# Side-chain edits in a minibinder for uracil phosphoribosyltransferase

The target is uracil phosphoribosyltransferase.

Target sequence: MHIHYISEQNSILNHFLAQIRDIHIQKDSMRFRKNIERIGEIMAYELSKTLEYRAIDVQTPLGIKHTTTIAEPVVLCSILRAGLALHQGFMNFFDNAENGFVSAYRHHYDNDDKFDILVEYQAAPSFEGKNLILIDPMLATGQSIVAVLHKLHLEQKPKEIHIAVVIATPEGIDYLQKNLPENCHLWVAALDDRLNEKNYILPGLGDAGDLAYGSKL

Starting binder sequence: GREMTAREFFEEAARQGAGVDESVLEAFERAQPKFRVEIKLAPDDPEYVEAIREIIDFARRVLAQRAR

Predicted starting complex, target first:
């Protein structure tokens, strides 16, 4: 797995990360969504540098510019509604990408320790031969990401698999490394310390879906 | 599950009271012609119609981006 830590150098990314974490500022859900969107735009720019390009000629009113464009299609696929603000940031820059959306959750049976990762629905184009960017704001345990990619990879073969998360834990990264193909890319805006006993990221930010869109109660 | 084309999905959405204008459907088919939907939830599940609405909201976001 190729792991990219985007906050290794100080940048304006630190400002957006600080605002989504701050207990007072994060209460403004519109600002929270906008900051996640901005983080997504920064991640999209950095990720685009790793893709393959092909030569093109661009006719201007004044002449021809020899330049490049992305060689193969990009598909943006988000998990859960919590990923929608981050997805918007990617769409702002990959503005010709195809788009998909998958809902998955952990289902427990009768107080048994056993559970399944269940996909409620999958609404997506084919990923075959394309650059797949899987979008999830939080990499806590990594179980949902692995479950979704396992289902997708059984039926289709993307050219490249990129996973984009805002905040990750060492536990979540370790889980992805053990369960995903070696050639996957993981993009991380911030690496946090650990999970707590309820599998919340510490210091994290709380619940990204609730902060962005309100509790489902 | 039952895999649906975009048109089949929007027709199902209409049957569930969550339909869209034909112009929205046609624009979405043009934008994402290979788009497929599979809903694992049973039609009598309380979450079934909500899943449909979430997918429609997602489709509208894609169309809004393409219009920019």
């Amino acid at each position: 797995m190729h792991i990219h830590y985007i906050s290794e150098q100080n940048s304006i990314l630190n400002h957006f990360l600080a605002q989504i974490r701050d207990i007072h500022i994060q209460k403004d859900s519109m600002r929270f969504r906008k900051n996640i969107e901005r983080i997504g735009e920064i991640m999209a720019y950095e990720l685009s540098k790793t893709l393959e390009y092909r030569a093109i000629d661009v006719q201007t009113p004044l002449g021809i510019k020899h330049t490049t464009t992305i060689a193969e299609p990009v598909v943006l696929c988000s998990i859960l509604r919590a990923g929608l603000a981050l997805h918007q940031g990617f769409m702002n820059f990959f503005d010709n990408a195809e788009n998909g959306f998958v809902s998955a959750y952990r289902h427990h049976y009768d107080n048994d320790d056993k559970f399944d990762i269940l996909v409620e629905y999958q609404a997506a184009p084919s990923f075959e031969g394309k650059n797949l960017i899987l979008i999830d704001p939080m990499l806590a345990t990594g179980q949902s990401i692995v479950a979704v990619l396992h289902k997708l990879h059984l039926e289709q073969k993307p050219k490249e698999i990129h996973i984009a998360v805002v905040i990750a834990t060492p536990e979540g990264i370790d889980y992805l490394q053990k369960n995903l193909p070696e050639n996957c890319h993981l993009w991380v805006a911030a690496l946090d310390d650990r999970l707590n006993e309820k599998n919340y990221i510490l210091p994290g930010l709380g619940d990204a879906g609730d902060l962005a869109y309100g509790s489902k109660l | 599950g039952r895999e649906m084309t975009a048109r089949e999905f929007f027709e199902e959405a209409a049957r569930q009271g969550a339909g869209v204008d034909e112009s929205v459907l046609e624009a979405f088919e043009r934008a994402q012609p290979k788009f497929r939907v599979e809903i694992k939830l049973a039609p009598d599940d309380p979450e079934y119609v909500e899943a449909i609405r979430e997918i429609i909201d997602f489709a509208r976001r894609v169309l809004a981006q393409r219009a920019r």

All structures and binding effects described here are computed, and none has been measured.

## The paired strand and its adjoining loop

The first variant changes binder Lys40 to Pro. This loop lysine, just past the second strand, lies against target Val119 and Glu120 and forms a backbone hydrogen bond with the latter. With proline in place, the target is predicted to be engaged about as well as by the starting design, which remains the current lead. Pro40 still touches target Glu120 but, lacking an amide hydrogen, loses the backbone bond, which therefore appears dispensable.

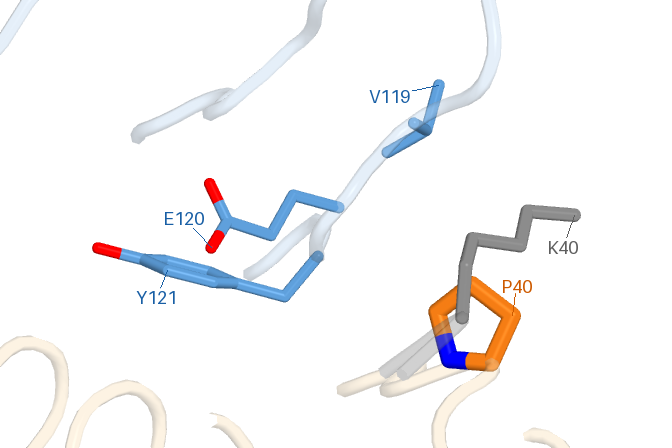
Binder Lys40 to Pro, with the old side chain gray, the new one orange, and target Val119, Glu120 and Tyr121 blue. In every panel, a dashed line is a polar contact in that particular model; only those that persist from model to model count as bonds in the text.

Binder Glu38 to Val alters a second-strand residue whose backbone pairs with target Gln122. Predicted binding moves in neither direction, and the edit is set aside. Valine keeps the pairing, while binder Arg68 gains a hydrogen bond to target Asn92. Position 38 seems to contribute mainly through its backbone.

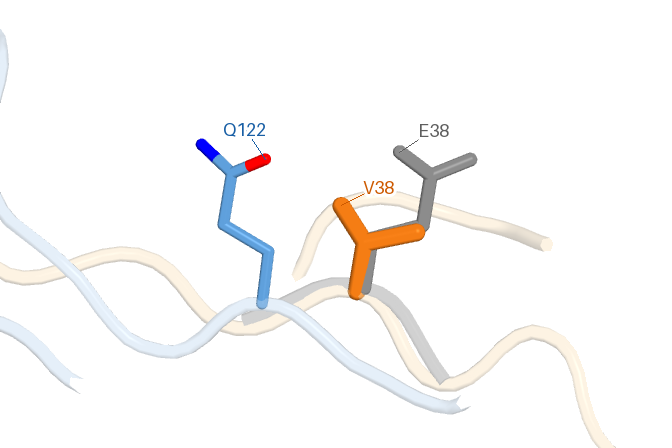
Binder Glu38 to Val beside target Gln122.

## The face of the third helix

The next variant combines binder Glu54 to Leu, Phe58 to Gln and Arg66 to Ser, all in the third helix. Glu54 hydrogen-bonds to target Tyr121, Phe58 rests against target His87, Asn99, Gly100 and Phe101, and Arg66 bonds to the backbone of target Ala97. Placed in the current lead, these edits shift predicted binding unfavorably and are dropped. Leu54 only grazes target Tyr121, Gln58 meets target Leu84 and Phe101, and Ser66 has no lasting partner. The lost hydrogen bonds may be responsible, although the edits are not separated here.

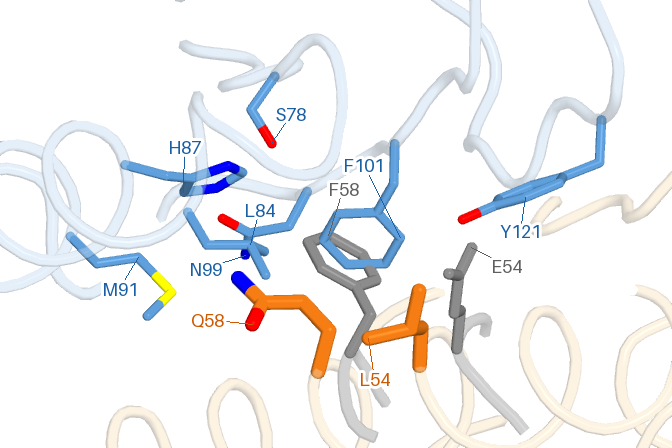
Binder Phe58 to Gln and Glu54 to Leu among target residues including Leu84, Phe101 and Tyr121.

On the same helix, binder Ala51 to Glu, Glu54 to Phe and Phe58 to Ser replace residues that contact target Tyr121 (Ala51 and Glu54) and the patch around target Phe101 (Phe58). Introduced together, they severely impair modelled binding and are discarded. No reliable bound arrangement emerges, so the new contacts are unknown. Crowding near target Tyr121 and lost packing at binder position 58 are both plausible causes.

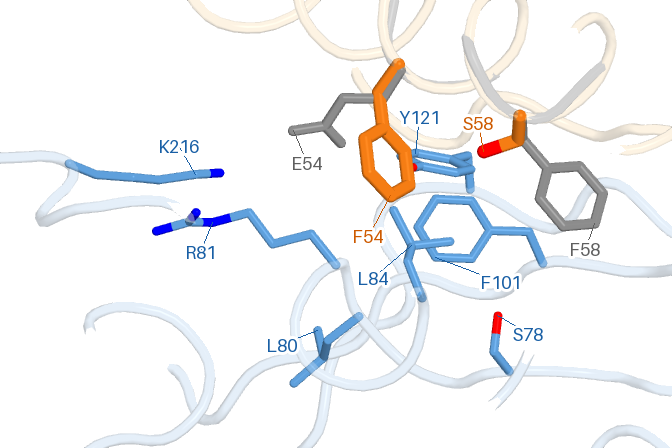
Binder Phe58 to Ser and Glu54 to Phe, laid onto the earlier pose near target Leu84, Phe101 and Tyr121.

## The strand and its polar surroundings

Binder Phe35 to Met changes a strand residue that lies across target Ala123, Ala124 and Pro125. Against the current lead, this variant ties on predicted affinity, and Phe35 stays. Methionine covers the same residues, while binder Glu54 and Ile55 gain packing against target Tyr121 and Phe101, respectively. This nonpolar patch apparently accepts a flexible hydrophobic chain in place of a ring.

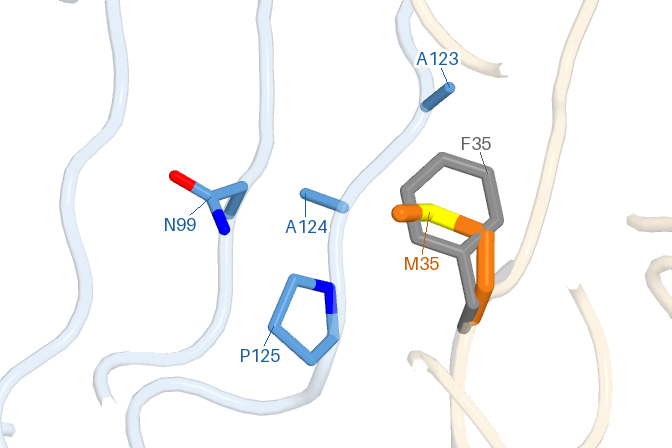
Binder Phe35 to Met beside target Ala123, Ala124 and Pro125.

Binder Lys34 to Ser and Arg36 to Glu come together. The loop lysine brushes target Ala124, Pro125 and Ser126, and the strand arginine pairs with target Ala124 through its backbone. Applied to this binder, the edits yield tighter predicted binding, and the variant becomes the current lead. Ser34 hydrogen-bonds to the backbone of target Ser126, and Glu36 preserves the pairing. Elsewhere, binder Arg66 gains contact with target Asn96, while binder Gln32 loses a hydrogen bond to target Asn99 and binder Leu41 leaves target Glu120. The serine bond may help, as may reduced positive charge near target Lys130, but neither edit is tested alone.

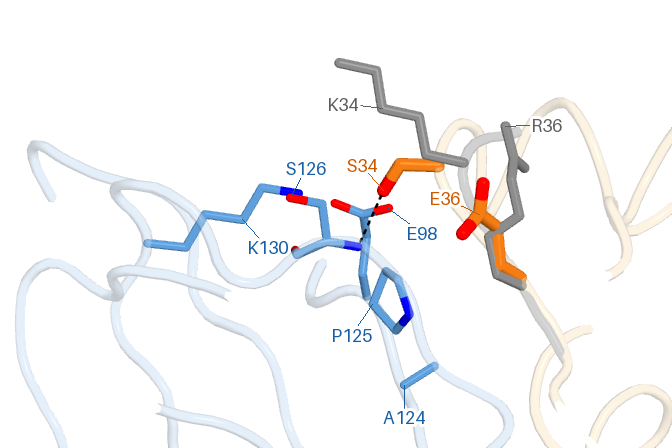
Binder Lys34 to Ser and Arg36 to Glu with target Ala124, Ser126 and Lys130.

Binder Lys40 to Asp is then combined with Glu47 to Arg and Gln65 to Asn in the third helix. Lys40 contacts target Glu120 and sits near the similarly charged target Lys151. Glu47 has no stable contact, and Gln65 hydrogen-bonds to target Gln88 and the backbone of target Met91. With these edits in place, the target is predicted to be engaged better than by the current lead, and all three are carried forward. Asp40 keeps the backbone bond and forms a salt bridge with target Lys151, Arg47 forms one with target Glu120, and Asn65 retains the glutamine's contacts. Better charge matching is a reasonable explanation for the combined gain.

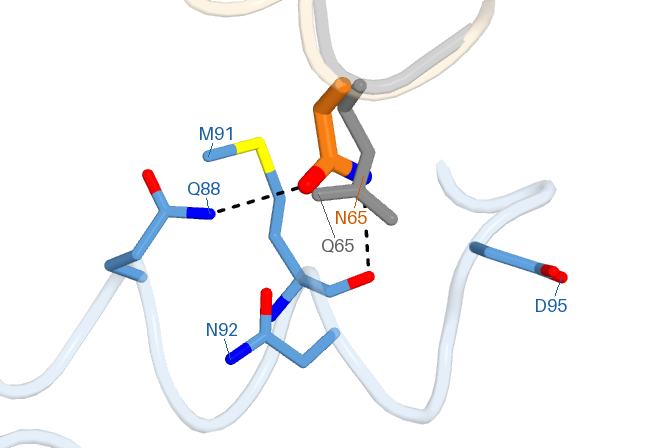
Binder Gln65 to Asn beside target Gln88, Met91, Asn92 and Asp95.

Binder Gln32 to Tyr replaces a loop residue that nestles against target Glu98 and Asn99 and hydrogen-bonds to the latter's backbone. The direction of predicted binding is sharply downward, so Gln32 stays. Tyrosine keeps only the contact with target Glu98. Binder Arg66 also loses its hold on target Asn96 and Ala97, although binder Phe35 gains contact with target Pro125. The bulky ring probably cannot reproduce the amide's bonding geometry.

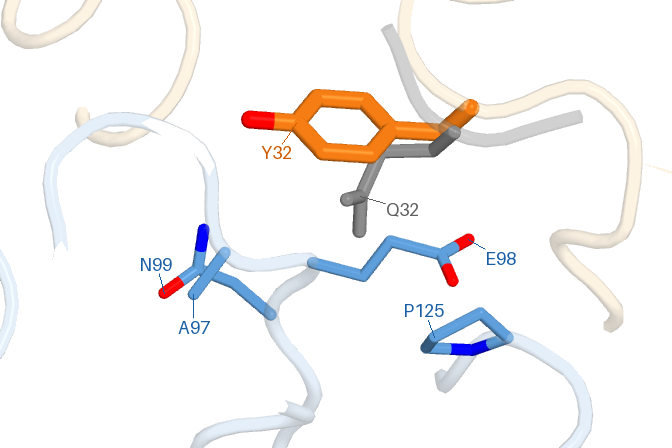
Binder Gln32 to Tyr near target Ala97, Glu98, Asn99 and Pro125.

Binder Val37 to Ile and Asp40 to Asn alter, respectively, a strand residue resting on target Ala123 and the salt-bridge partner of target Lys151. Placed in the current lead, they leave computed binding about where it was and are not adopted. Ile37 keeps the valine's contact. Asn40 retains the backbone pairing and exchanges the salt bridge for a hydrogen bond to the backbone of target Val119, suggesting that the bridge is replaceable.

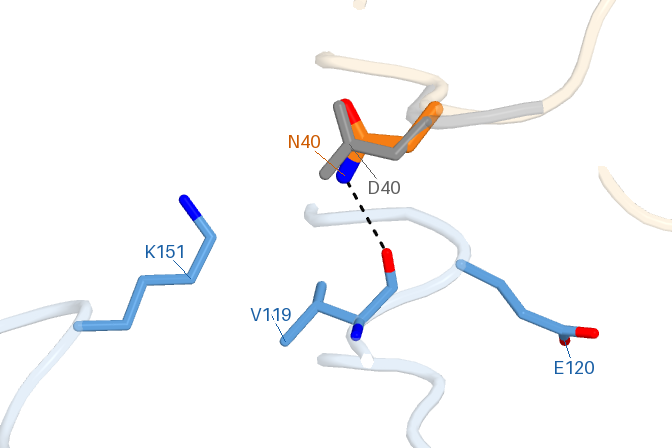
Binder Asp40 to Asn with target Val119, Glu120 and Lys151.

## The center of the interface

Binder Phe58 to Gln now appears alone, removing the ring that lies against target His87, Asn99, Gly100 and Phe101. Introduced into this binder, it improves predicted binding and joins the current lead. Gln58 settles against target Leu84 and Phe101, and binder Gln32 regains its hydrogen bond to target Asn99, though binder Glu3 approaches the like-charged target Glu155. A slimmer, polar side chain may fit this partly polar patch better. The earlier loss involving Gln58 thus probably reflects the accompanying edits at binder positions 54 and 66, although the surrounding sequence has also changed.

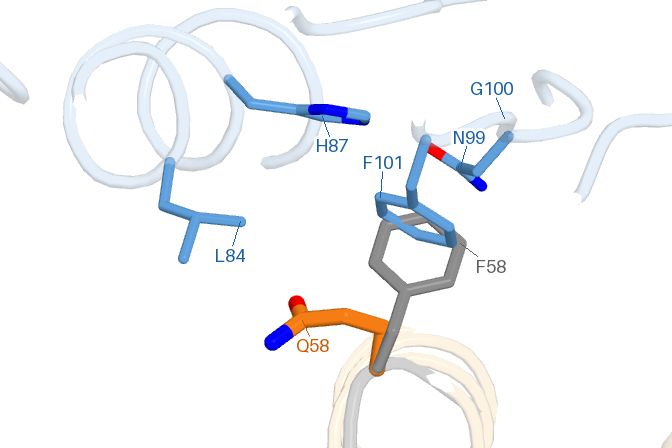
Binder Phe58 to Gln among target Leu84, His87, Asn99, Gly100 and Phe101.

Binder Val37 to Met revisits the strand contact with target Ala123. Against the current lead, this variant loses heavily on predicted affinity and is rejected. It cannot be placed on the target with confidence. Since valine and isoleucine are both accommodated, the site may need a compact, β-branched residue that favors a strand conformation.

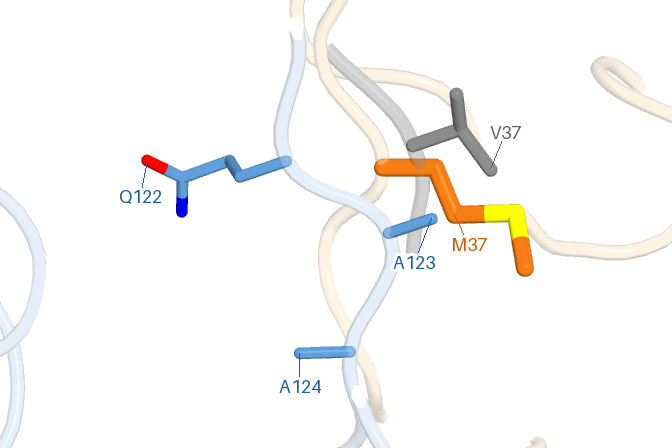
Binder Val37 to Met, laid onto the earlier pose beside target Gln122, Ala123 and Ala124.

## The loops flanking the strand

Binder Pro33 to Asn changes a loop residue that only skims target Glu98. The edit yields a far looser binder in the prediction, and Pro33 is retained. The variant has no well-defined binding mode, and so faint an original contact does not explain the loss. Proline may instead stiffen the loop and position its neighbors.

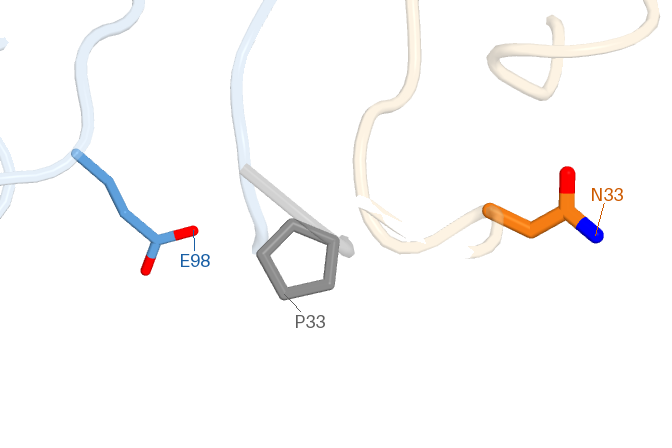
Binder Pro33 to Asn, superimposed on the earlier pose near target Glu98.

Binder Ser34 to Ile is paired with Gln58 to Val. The serine touches target Ser126 and bonds to its backbone, while the helix glutamine meets target Leu84 and Phe101. With both edits in place, the target is expected to be engaged far worse than by the current lead, and neither is kept. The modelled complex is too uncertain to assign contacts. Isoleucine lacks serine's hydroxyl, and valine is short and poorly suited to helices, so either could contribute.

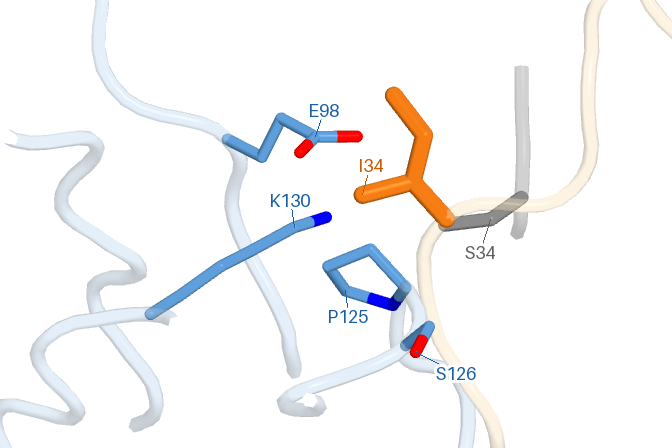
Binder Ser34 to Ile, laid onto the earlier pose near target Pro125, Ser126 and Lys130.

Binder Glu3 to Phe and Gln32 to Ile remove a first-strand charge near target Glu155 and the loop amide that bonds to target Asn99. Predicted binding turns steeply downward, and the current lead stands. No dependable placement is found. Isoleucine cannot make side-chain hydrogen bonds, which fits the result with Tyr32, but a contribution from Phe3 cannot be excluded.

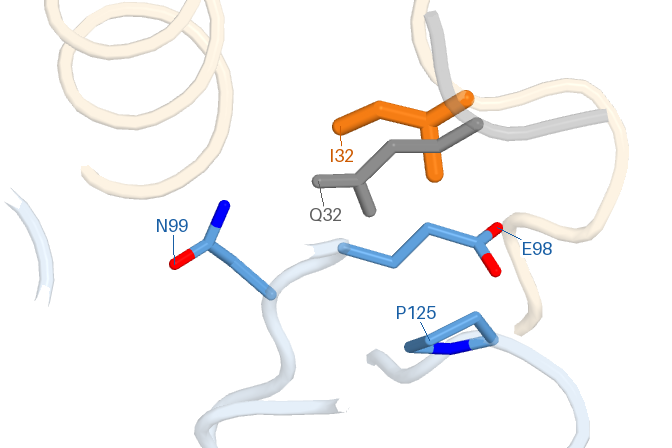
Binder Gln32 to Ile, superimposed on the earlier pose beside target Glu98, Asn99 and Pro125.

Binder Ala31 to Ser, Ser34 to Arg and Phe35 to Tyr run from the second helix into the strand. Ala31 lightly touches target Glu98, Ser34 bonds to target Ser126, and Phe35 covers target Ala123 and Ala124. In the current lead, these edits shift modelled binding very unfavorably and are dropped. Ser31 has no persistent contact, and Arg34 merely brushes the target, while Tyr35 keeps its packing, reaches target Pro125 and bonds to the backbone of target Ala123. Binder Gln32 and Arg66 lose hydrogen bonds to target Asn99 and Asn96, respectively. These losses, with that of the Ser34 bond, may outweigh the tyrosine's additions.

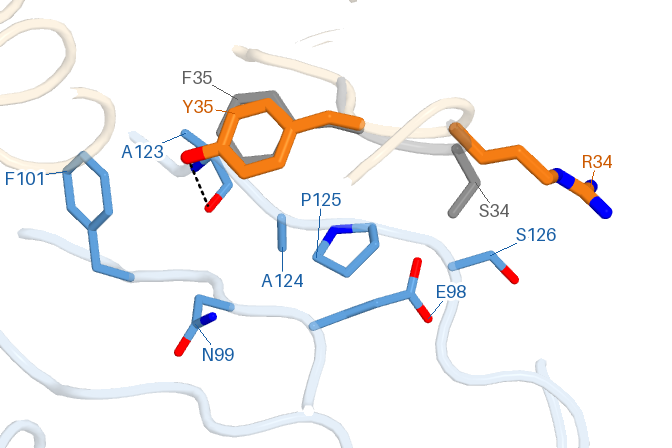
Binder Phe35 to Tyr and Ser34 to Arg near target Ala123, Ala124, Pro125 and Ser126.

Binder Ala31 to Lys and Asp40 to Leu alter a glancing contact with target Glu98 and the salt bridge to target Lys151. Introduced together, they have no appreciable effect on predicted binding and are not retained. Lys31 remains peripheral, and Leu40 keeps the backbone bond to target Glu120 while leaning on target Val119. This packing may offset the loss of the bridge and of binder Arg66's contacts with target Asn96.

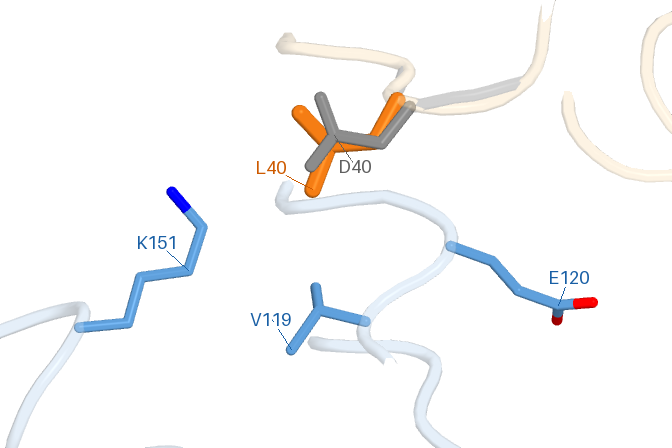
Binder Asp40 to Leu with target Val119, Glu120 and Lys151.

## The interface as a whole

The best design carries Lys34 to Ser, Arg36 to Glu, Lys40 to Asp, Glu47 to Arg, Phe58 to Gln and Gln65 to Asn. It is predicted to bind far better than the starting design, with a confidently modelled interface.

Final binder sequence: GREMTAREFFEEAARQGAGVDESVLEAFERAQPSFEVEIDLAPDDPRYVEAIREIIDQARRVLANRAR

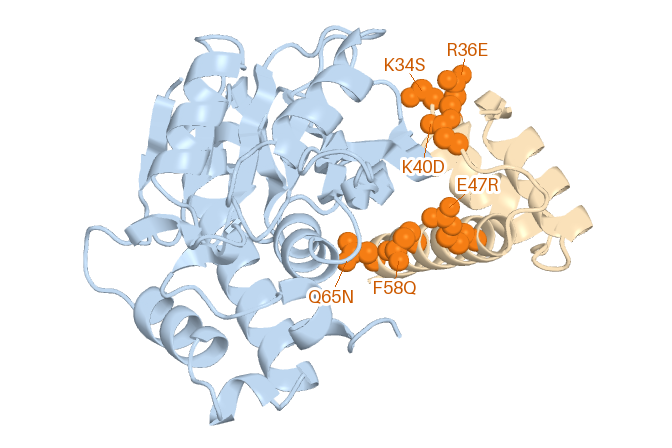
The final complex, with the target pale blue, the binder pale orange, and side chains that differ from the start as orange spheres.

The predictions favor a binder whose backbone at positions 36, 38 and 40 pairs with target Ala124, Gln122 and Glu120. Alongside that pairing, they favor a hydrophobic Phe or Met at binder position 35 and a β-branched Val or Ile at 37. Position 40 is permissive, although Asp there and Arg47 complement target Lys151 and Glu120. In the loop before the strand, the preferred binder residues are Gln32, bonding to target Asn99, a rigid Pro33, and a small, polar Ser34, bonding to target Ser126.

On the binder's third helix, the predictions prefer Gln to Phe at position 58, with hydrogen-bonding side chains at 54, 65 and 66 facing target Tyr121, Gln88 and the Asn96–Ala97 loop. They argue most directly against Tyr32, Asn33 and Met37 in the binder. From combined edits, and so less certainly, they also disfavor Ile32, bulky residues at 34, short ones at 58, and removal of the polar contacts at 54 and 66.